# Designing a nanobody against a Roadblock/LAMTOR2 domain

The target is a Roadblock/LAMTOR2 domain-containing protein from Gemmatimonas.

Target sequence: MATIRDLVNTLRRRDGVDAAVVLGRDGLLIDGTASDALDAEGLAAHVPPMALAAVEMGFAAQRGDFGLMVLEYSRGSVIVTSLSSDAFLLVLLQPEANLATLLYELRRHRAQLSALV

Starting nanobody: QVQLVESGGGLVQAGGSLRLSCAASGFIFSFDASGWYRQAPGKEREFVAAIFTRSGSTYYADSVKGRFTISRDNAKNTVYLQMNSLKPEDTAVYYCAVWGLPGSPSSGSPDYWGQGTQVTVSS

The site centers on a helical stretch from Pro48 to Ala60, mostly nonpolar apart from Glu56. Beside it lie strand residues Ser82, Ser84 and Phe88 and loops carrying Arg25, Gly64 and Asp65. Numbering is sequential along each chain, not by an antibody scheme.

Nothing here is measured: all structures and effects on binding are predicted. Each mutant is built on the baseline, the best design so far, and compared with it.

## 1. F52K+R54V+S57H

Set against the starting design, F52K+R54V+S57H is predicted to bind less well. The binder's Phe52 originally rests against target Glu56 and Phe59, Arg54 against Leu52, and Ser57 hydrogen-bonds to Glu56. Losing the aromatic ring may hurt, but the mutant has no reliable pose to show it.

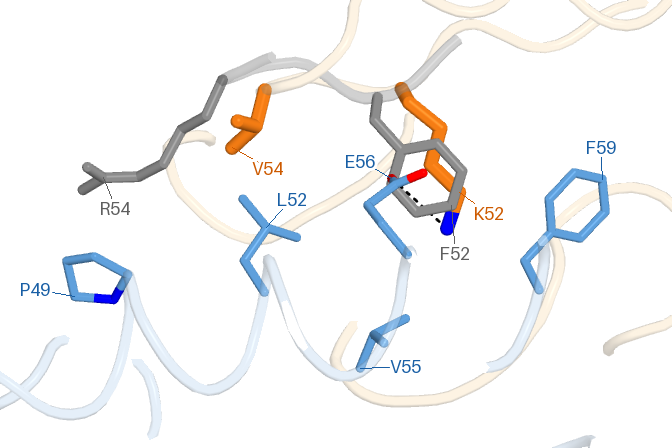
F52K and R54V near target Leu52, Glu56 and Phe59, with old side chains gray, new ones orange and target residues blue. The close-ups each come from a single predicted structure, whose polar contacts are dashed; the text goes by what most predictions agree on, which may be fewer bonds.

## 2. D32E+R54W+P102W

D32E+R54W+P102W is a predicted loss for binding. In the baseline, binder Asp32 and Arg54 meet target Leu52, while Pro102 sits against Ser82, Ser84, Ser85 and Phe88. Tryptophan could crowd either spot, though the mutant's placement is too uncertain to tell.

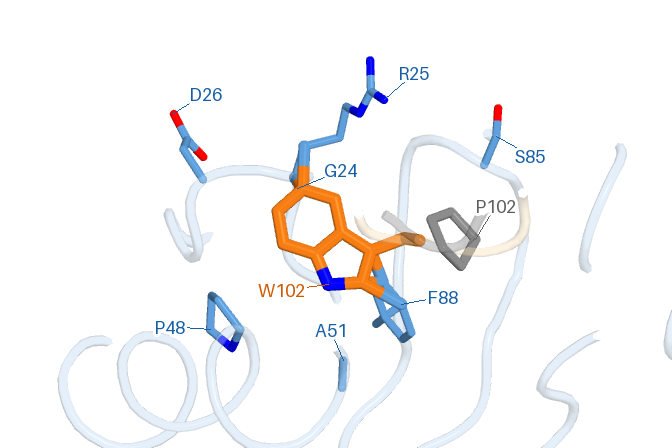
P102W near target Arg25, Ser85 and Phe88.

## 3. S57N

In complex with the target, S57N is predicted to bind more favorably and becomes the baseline. Both serine and asparagine at this CDR2 position hydrogen-bond to target Glu56. The longer amide may reach the carboxylate with better geometry, an inference since the partner is unchanged.

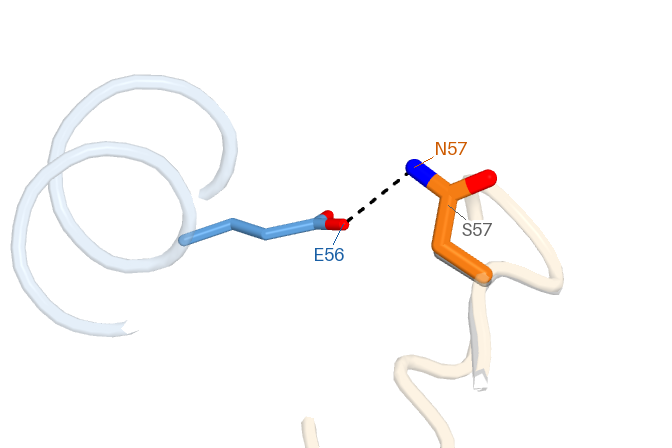
S57N beside target Glu56.

## 4. N57S+S109A+D111A

Predicted binding of N57S+S109A+D111A is far inferior to the baseline's. It undoes the helpful asparagine and removes the charge pairing binder Asp111 with target Arg25; Ser109 has no stable contact to lose. With no dependable pose, the blame cannot be divided.

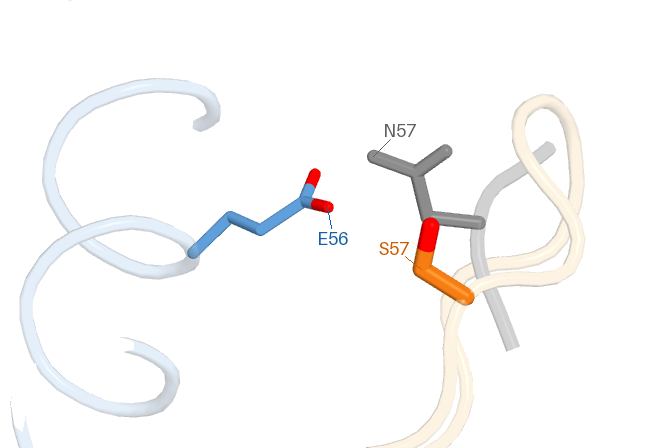
N57S beside target Glu56.

## 5. R54S+W99F+D111A

R54S+W99F+D111A is predicted to be roughly binding-neutral and is not kept. Binder Arg54 lies against target Pro49 and Leu52, whereas serine only grazes Leu52. Position 99 makes no lasting contact either way. Ala111 gives up the salt bridge to Arg25, suggesting that this ion pair is dispensable.

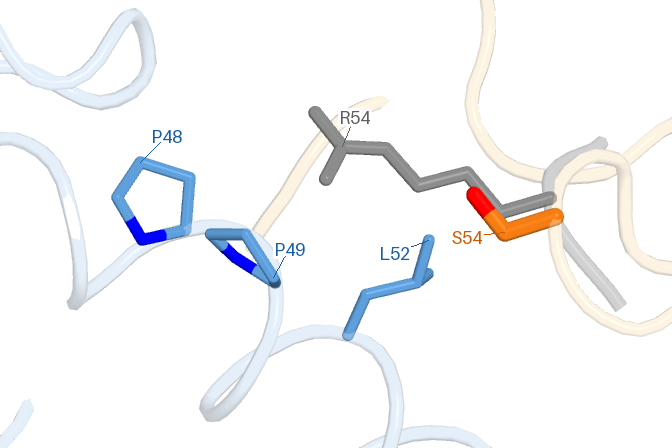
R54S near target Pro49 and Leu52.

## 6. R54P+S55A+S107D

In simulations, R54P+S55A+S107D is predicted to bind far less favorably, with no convincing pose. Baseline Arg54 meets target Pro49 and Leu52, Ser55 hydrogen-bonds to Glu56, and the Ser107 backbone bonds to Asp65. Proline might distort CDR2, or the new aspartate might repel Asp65.

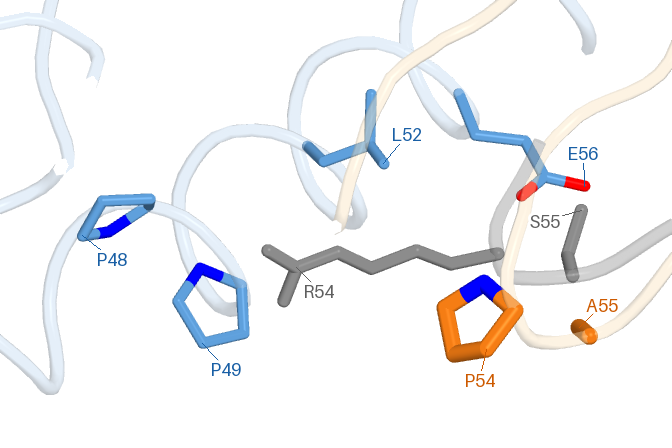
R54P and S55A near target Pro49, Leu52 and Glu56.

## 7. D32S+P102S+S106N

Against the baseline, D32S+P102S+S106N is computed to be inferior. It alters the binder's contacts with target Leu52 (Asp32), Ser82, Ser85 and Phe88 (Pro102), and Gly64 (Ser106). Losing proline could loosen CDR3, but the new contacts are unresolved.

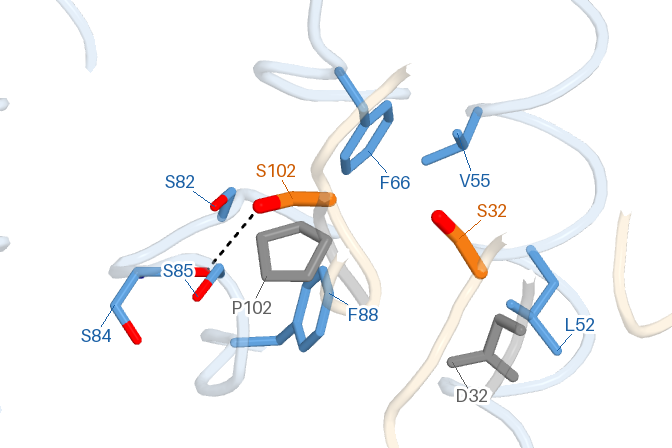
P102S and D32S near target Leu52, Ser82, Ser85 and Phe88.

## 8. F29S+R54S+G103S

F29S+R54S+G103S is a predicted gain for binding, and all three substitutions carry forward. Binder position 29 has no persistent contact before or after, and position 103 still just brushes target Val55. Ser54 trades arginine's packing on Pro49 and Leu52 for a light touch on Leu52. These contacts do not explain the gain.

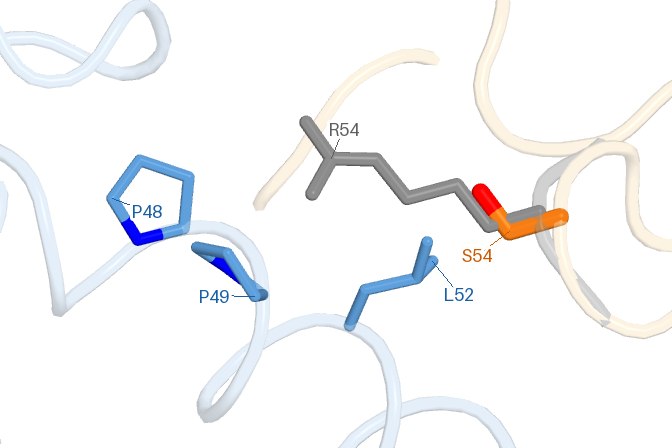
R54S near target Pro49 and Leu52.

## 9. N57Y+L101F+D111S

The N57Y+L101F+D111S mutant is modelled to bind far less favorably and finds no clear pose. It removes the binder's amide partner for Glu56 and its salt bridge to Arg25. It also enlarges Leu101, which nestles among target Pro48, Ala51, Leu52, Val55 and Phe88, where a rigid ring may not fit.

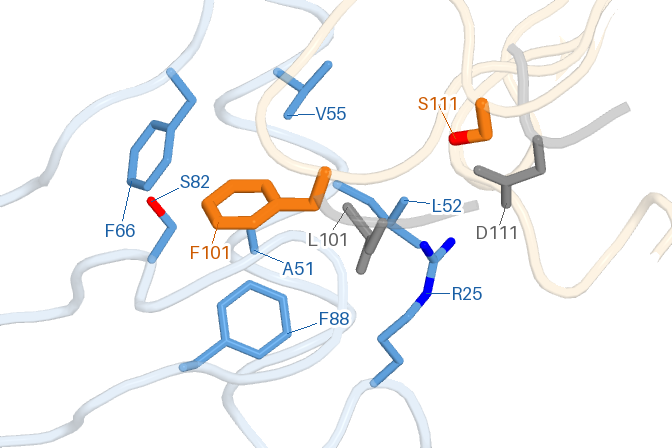
L101F and D111S near target Arg25, Leu52, Val55 and Phe88.

## 10. D32E+S54T+S55T

Compared with the baseline, D32E+S54T+S55T shows weaker predicted binding. Binder Glu32 still meets target Leu52, and Thr54 packs there more fully than serine. Thr55 keeps the hydrogen bond to Glu56 and adds packing. The contacts leave the loss unexplained: more contact need not mean a better design.

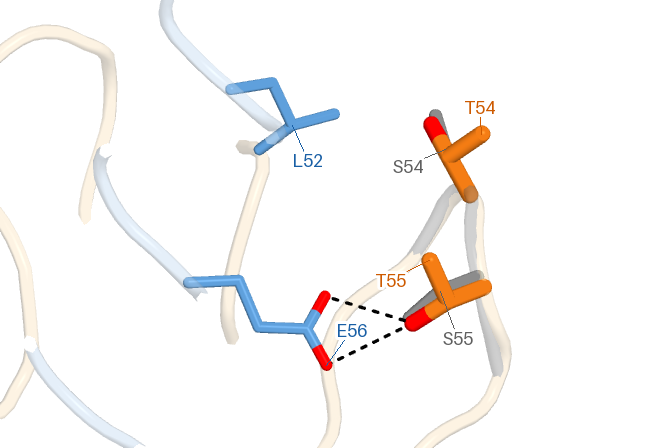
S55T and S54T near target Leu52 and Glu56.

## 11. D32S

D32S is about binding-neutral in the prediction and is not adopted. The binder's aspartate packs against target Leu52, while serine only skims Leu52 and Val55. Nearby, binder Ser30 gains a hydrogen bond to the Arg25 backbone, perhaps offsetting the lost packing.

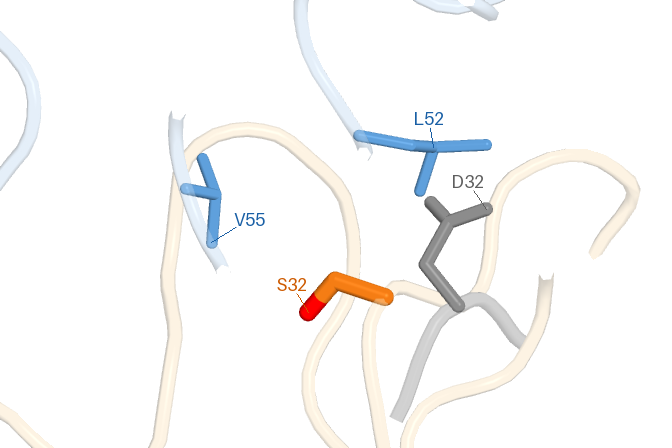
D32S near target Leu52 and Val55.

## 12. F31M+D32S+G100A

In simulations, F31M+D32S+G100A is predicted to bind more favorably and becomes the baseline. Binder Ala100 packs against target Arg25, which glycine hardly reaches. Met31 newly grazes Leu52, and Ser32 lightens its contact as before. Ser30 packs on Arg25 and bonds to its backbone, Ser104 meets Val55, and the Asp111 salt bridge disappears. Since D32S alone is predicted to be about neutral, the gain probably needs at least one of the other substitutions.

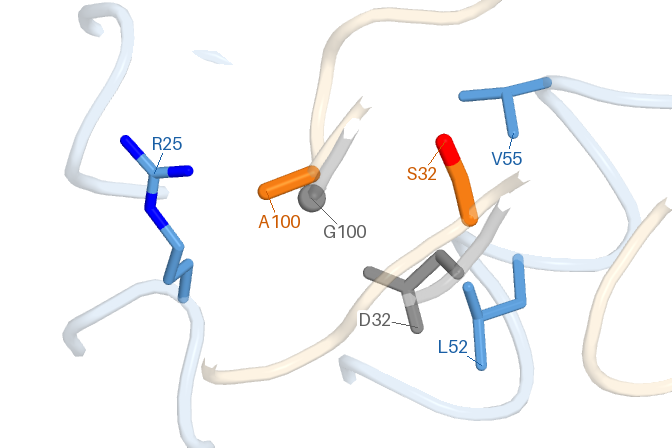
D32S and G100A near target Arg25, Leu52 and Val55.

## 13. S55A+W99F+D111A

Predicted binding of S55A+W99F+D111A is superior, so all three substitutions stay. Binder Ala55 gives up the hydrogen bond to target Glu56, and positions 99 and 111 make no stable contact before or after. Elsewhere, Ser30 and Ser106 gain hydrogen bonds to the backbones of Asp26 and Gly64, and Thr53 packs on Leu52. The benefit may therefore come indirectly, from how the loops settle.

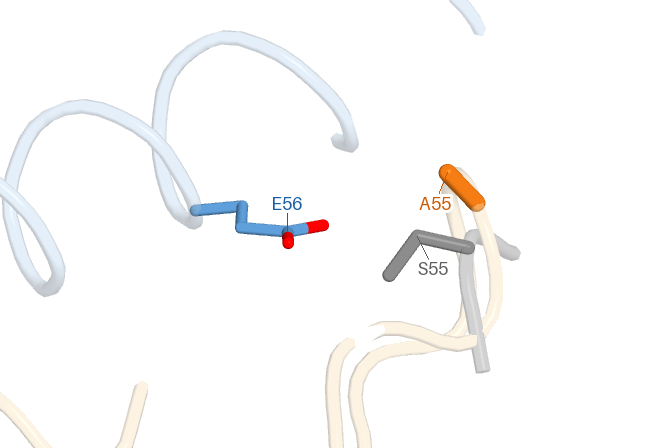
S55A beside target Glu56.

## 14. S32N+S54K+N57Y

S32N+S54K+N57Y is a large predicted loss, with no trustworthy pose. Two small binder serines near target Leu52 grow, and the asparagine bonded to Glu56 becomes aromatic. Both mutants containing Tyr57 fare badly, although neither isolates it.

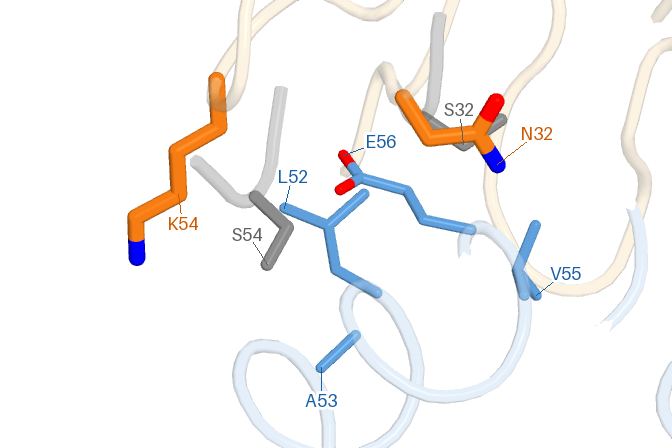
S54K and S32N near target Leu52, Val55 and Glu56.

## 15. L101S

In the modelled complex, L101S is predicted to bind far less favorably. Binder Leu101 fills the hydrophobic patch of target Pro48, Ala51, Leu52, Val55 and Phe88, and its backbone bonds to Arg25. Serine loses that bond and only brushes the patch. Contacts from Ser30, Thr53 and Ser104 also go, and new ones from Ser32, Ala55 and Pro102 fail to compensate. This single substitution points to leucine as an anchor.

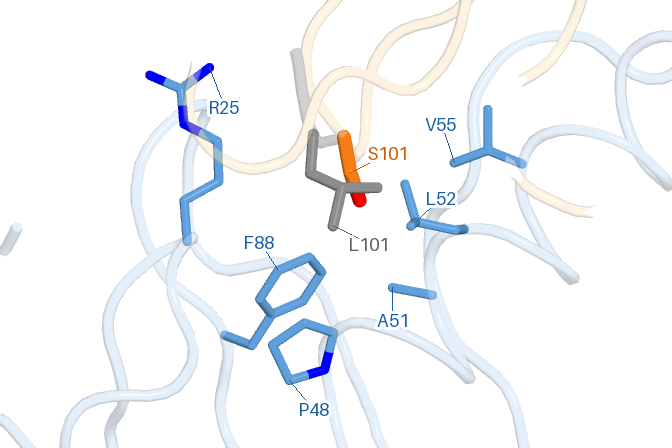
L101S near target Pro48, Ala51, Leu52, Val55 and Phe88.

## 16. F52I+A100P+S106T

Set against the baseline, F52I+A100P+S106T is predicted to be far inferior. It changes the binder's ring against target Glu56 and Phe59, its alanine against Arg25, and its serine bonded to the Gly64 backbone. Lost aromatic packing or a strained CDR3 could be responsible, but no reliable pose emerges to decide.

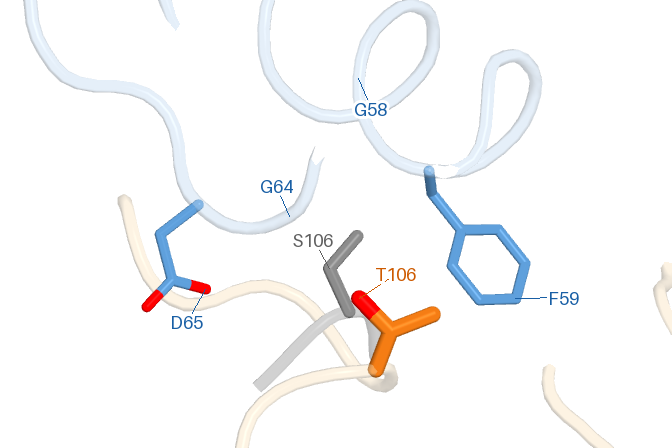
S106T near target Gly64 and Asp65.

## What this target wants

The best design is mutant 13, predicted to bind far better than the start, with a confidently modelled interface. It carries F29S+F31M+D32S+R54S+S55A+S57N+W99F+G100A+G103S+D111A.

Final nanobody: QVQLVESGGGLVQAGGSLRLSCAASGFISSMSASGWYRQAPGKEREFVAAIFTSAGNTYYADSVKGRFTISRDNAKNTVYLQMNSLKPEDTAVYYCAVFALPSSPSSGSPAYWGQGTQVTVSS

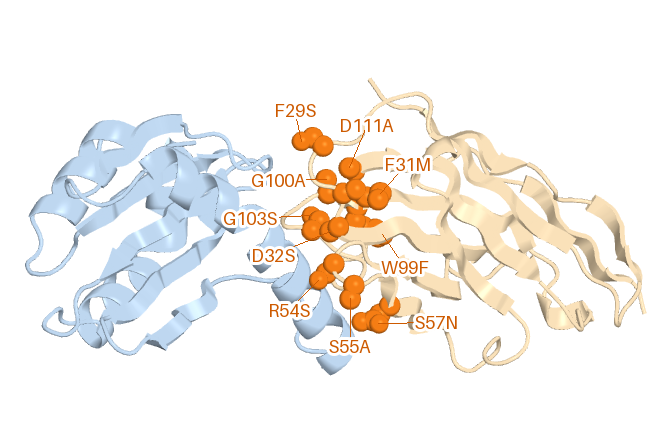
The final complex, with the target pale blue, the binder pale orange and side chains that differ from the start as orange spheres.

The predictions favor leucine at binder position 101 to fill the hydrophobic patch, with Pro102 beside target Phe88, and asparagine at 57 to hydrogen-bond to Glu56. Binder Phe47, Phe52, Tyr59 and Pro105 supply rings against target Phe59, and Tyr59 also bonds to Glu56.

Around this core, the favored design uses small residues: Ser30 and Ala100 at target Arg25, Thr53 and Ser54 at Leu52, Ser104 at Val55, and Ser106 and Ser107 along Gly64 and Asp65. The Asp111 salt bridge and the Ser55 hydrogen bond appear unnecessary.

The clearest thing to avoid is a small polar residue in place of Leu101. The predictions also disfavor replacing Phe52 or Pro102, aromatics at 57 or 101, and proline at 54 or 100, though that evidence comes only from combined substitutions.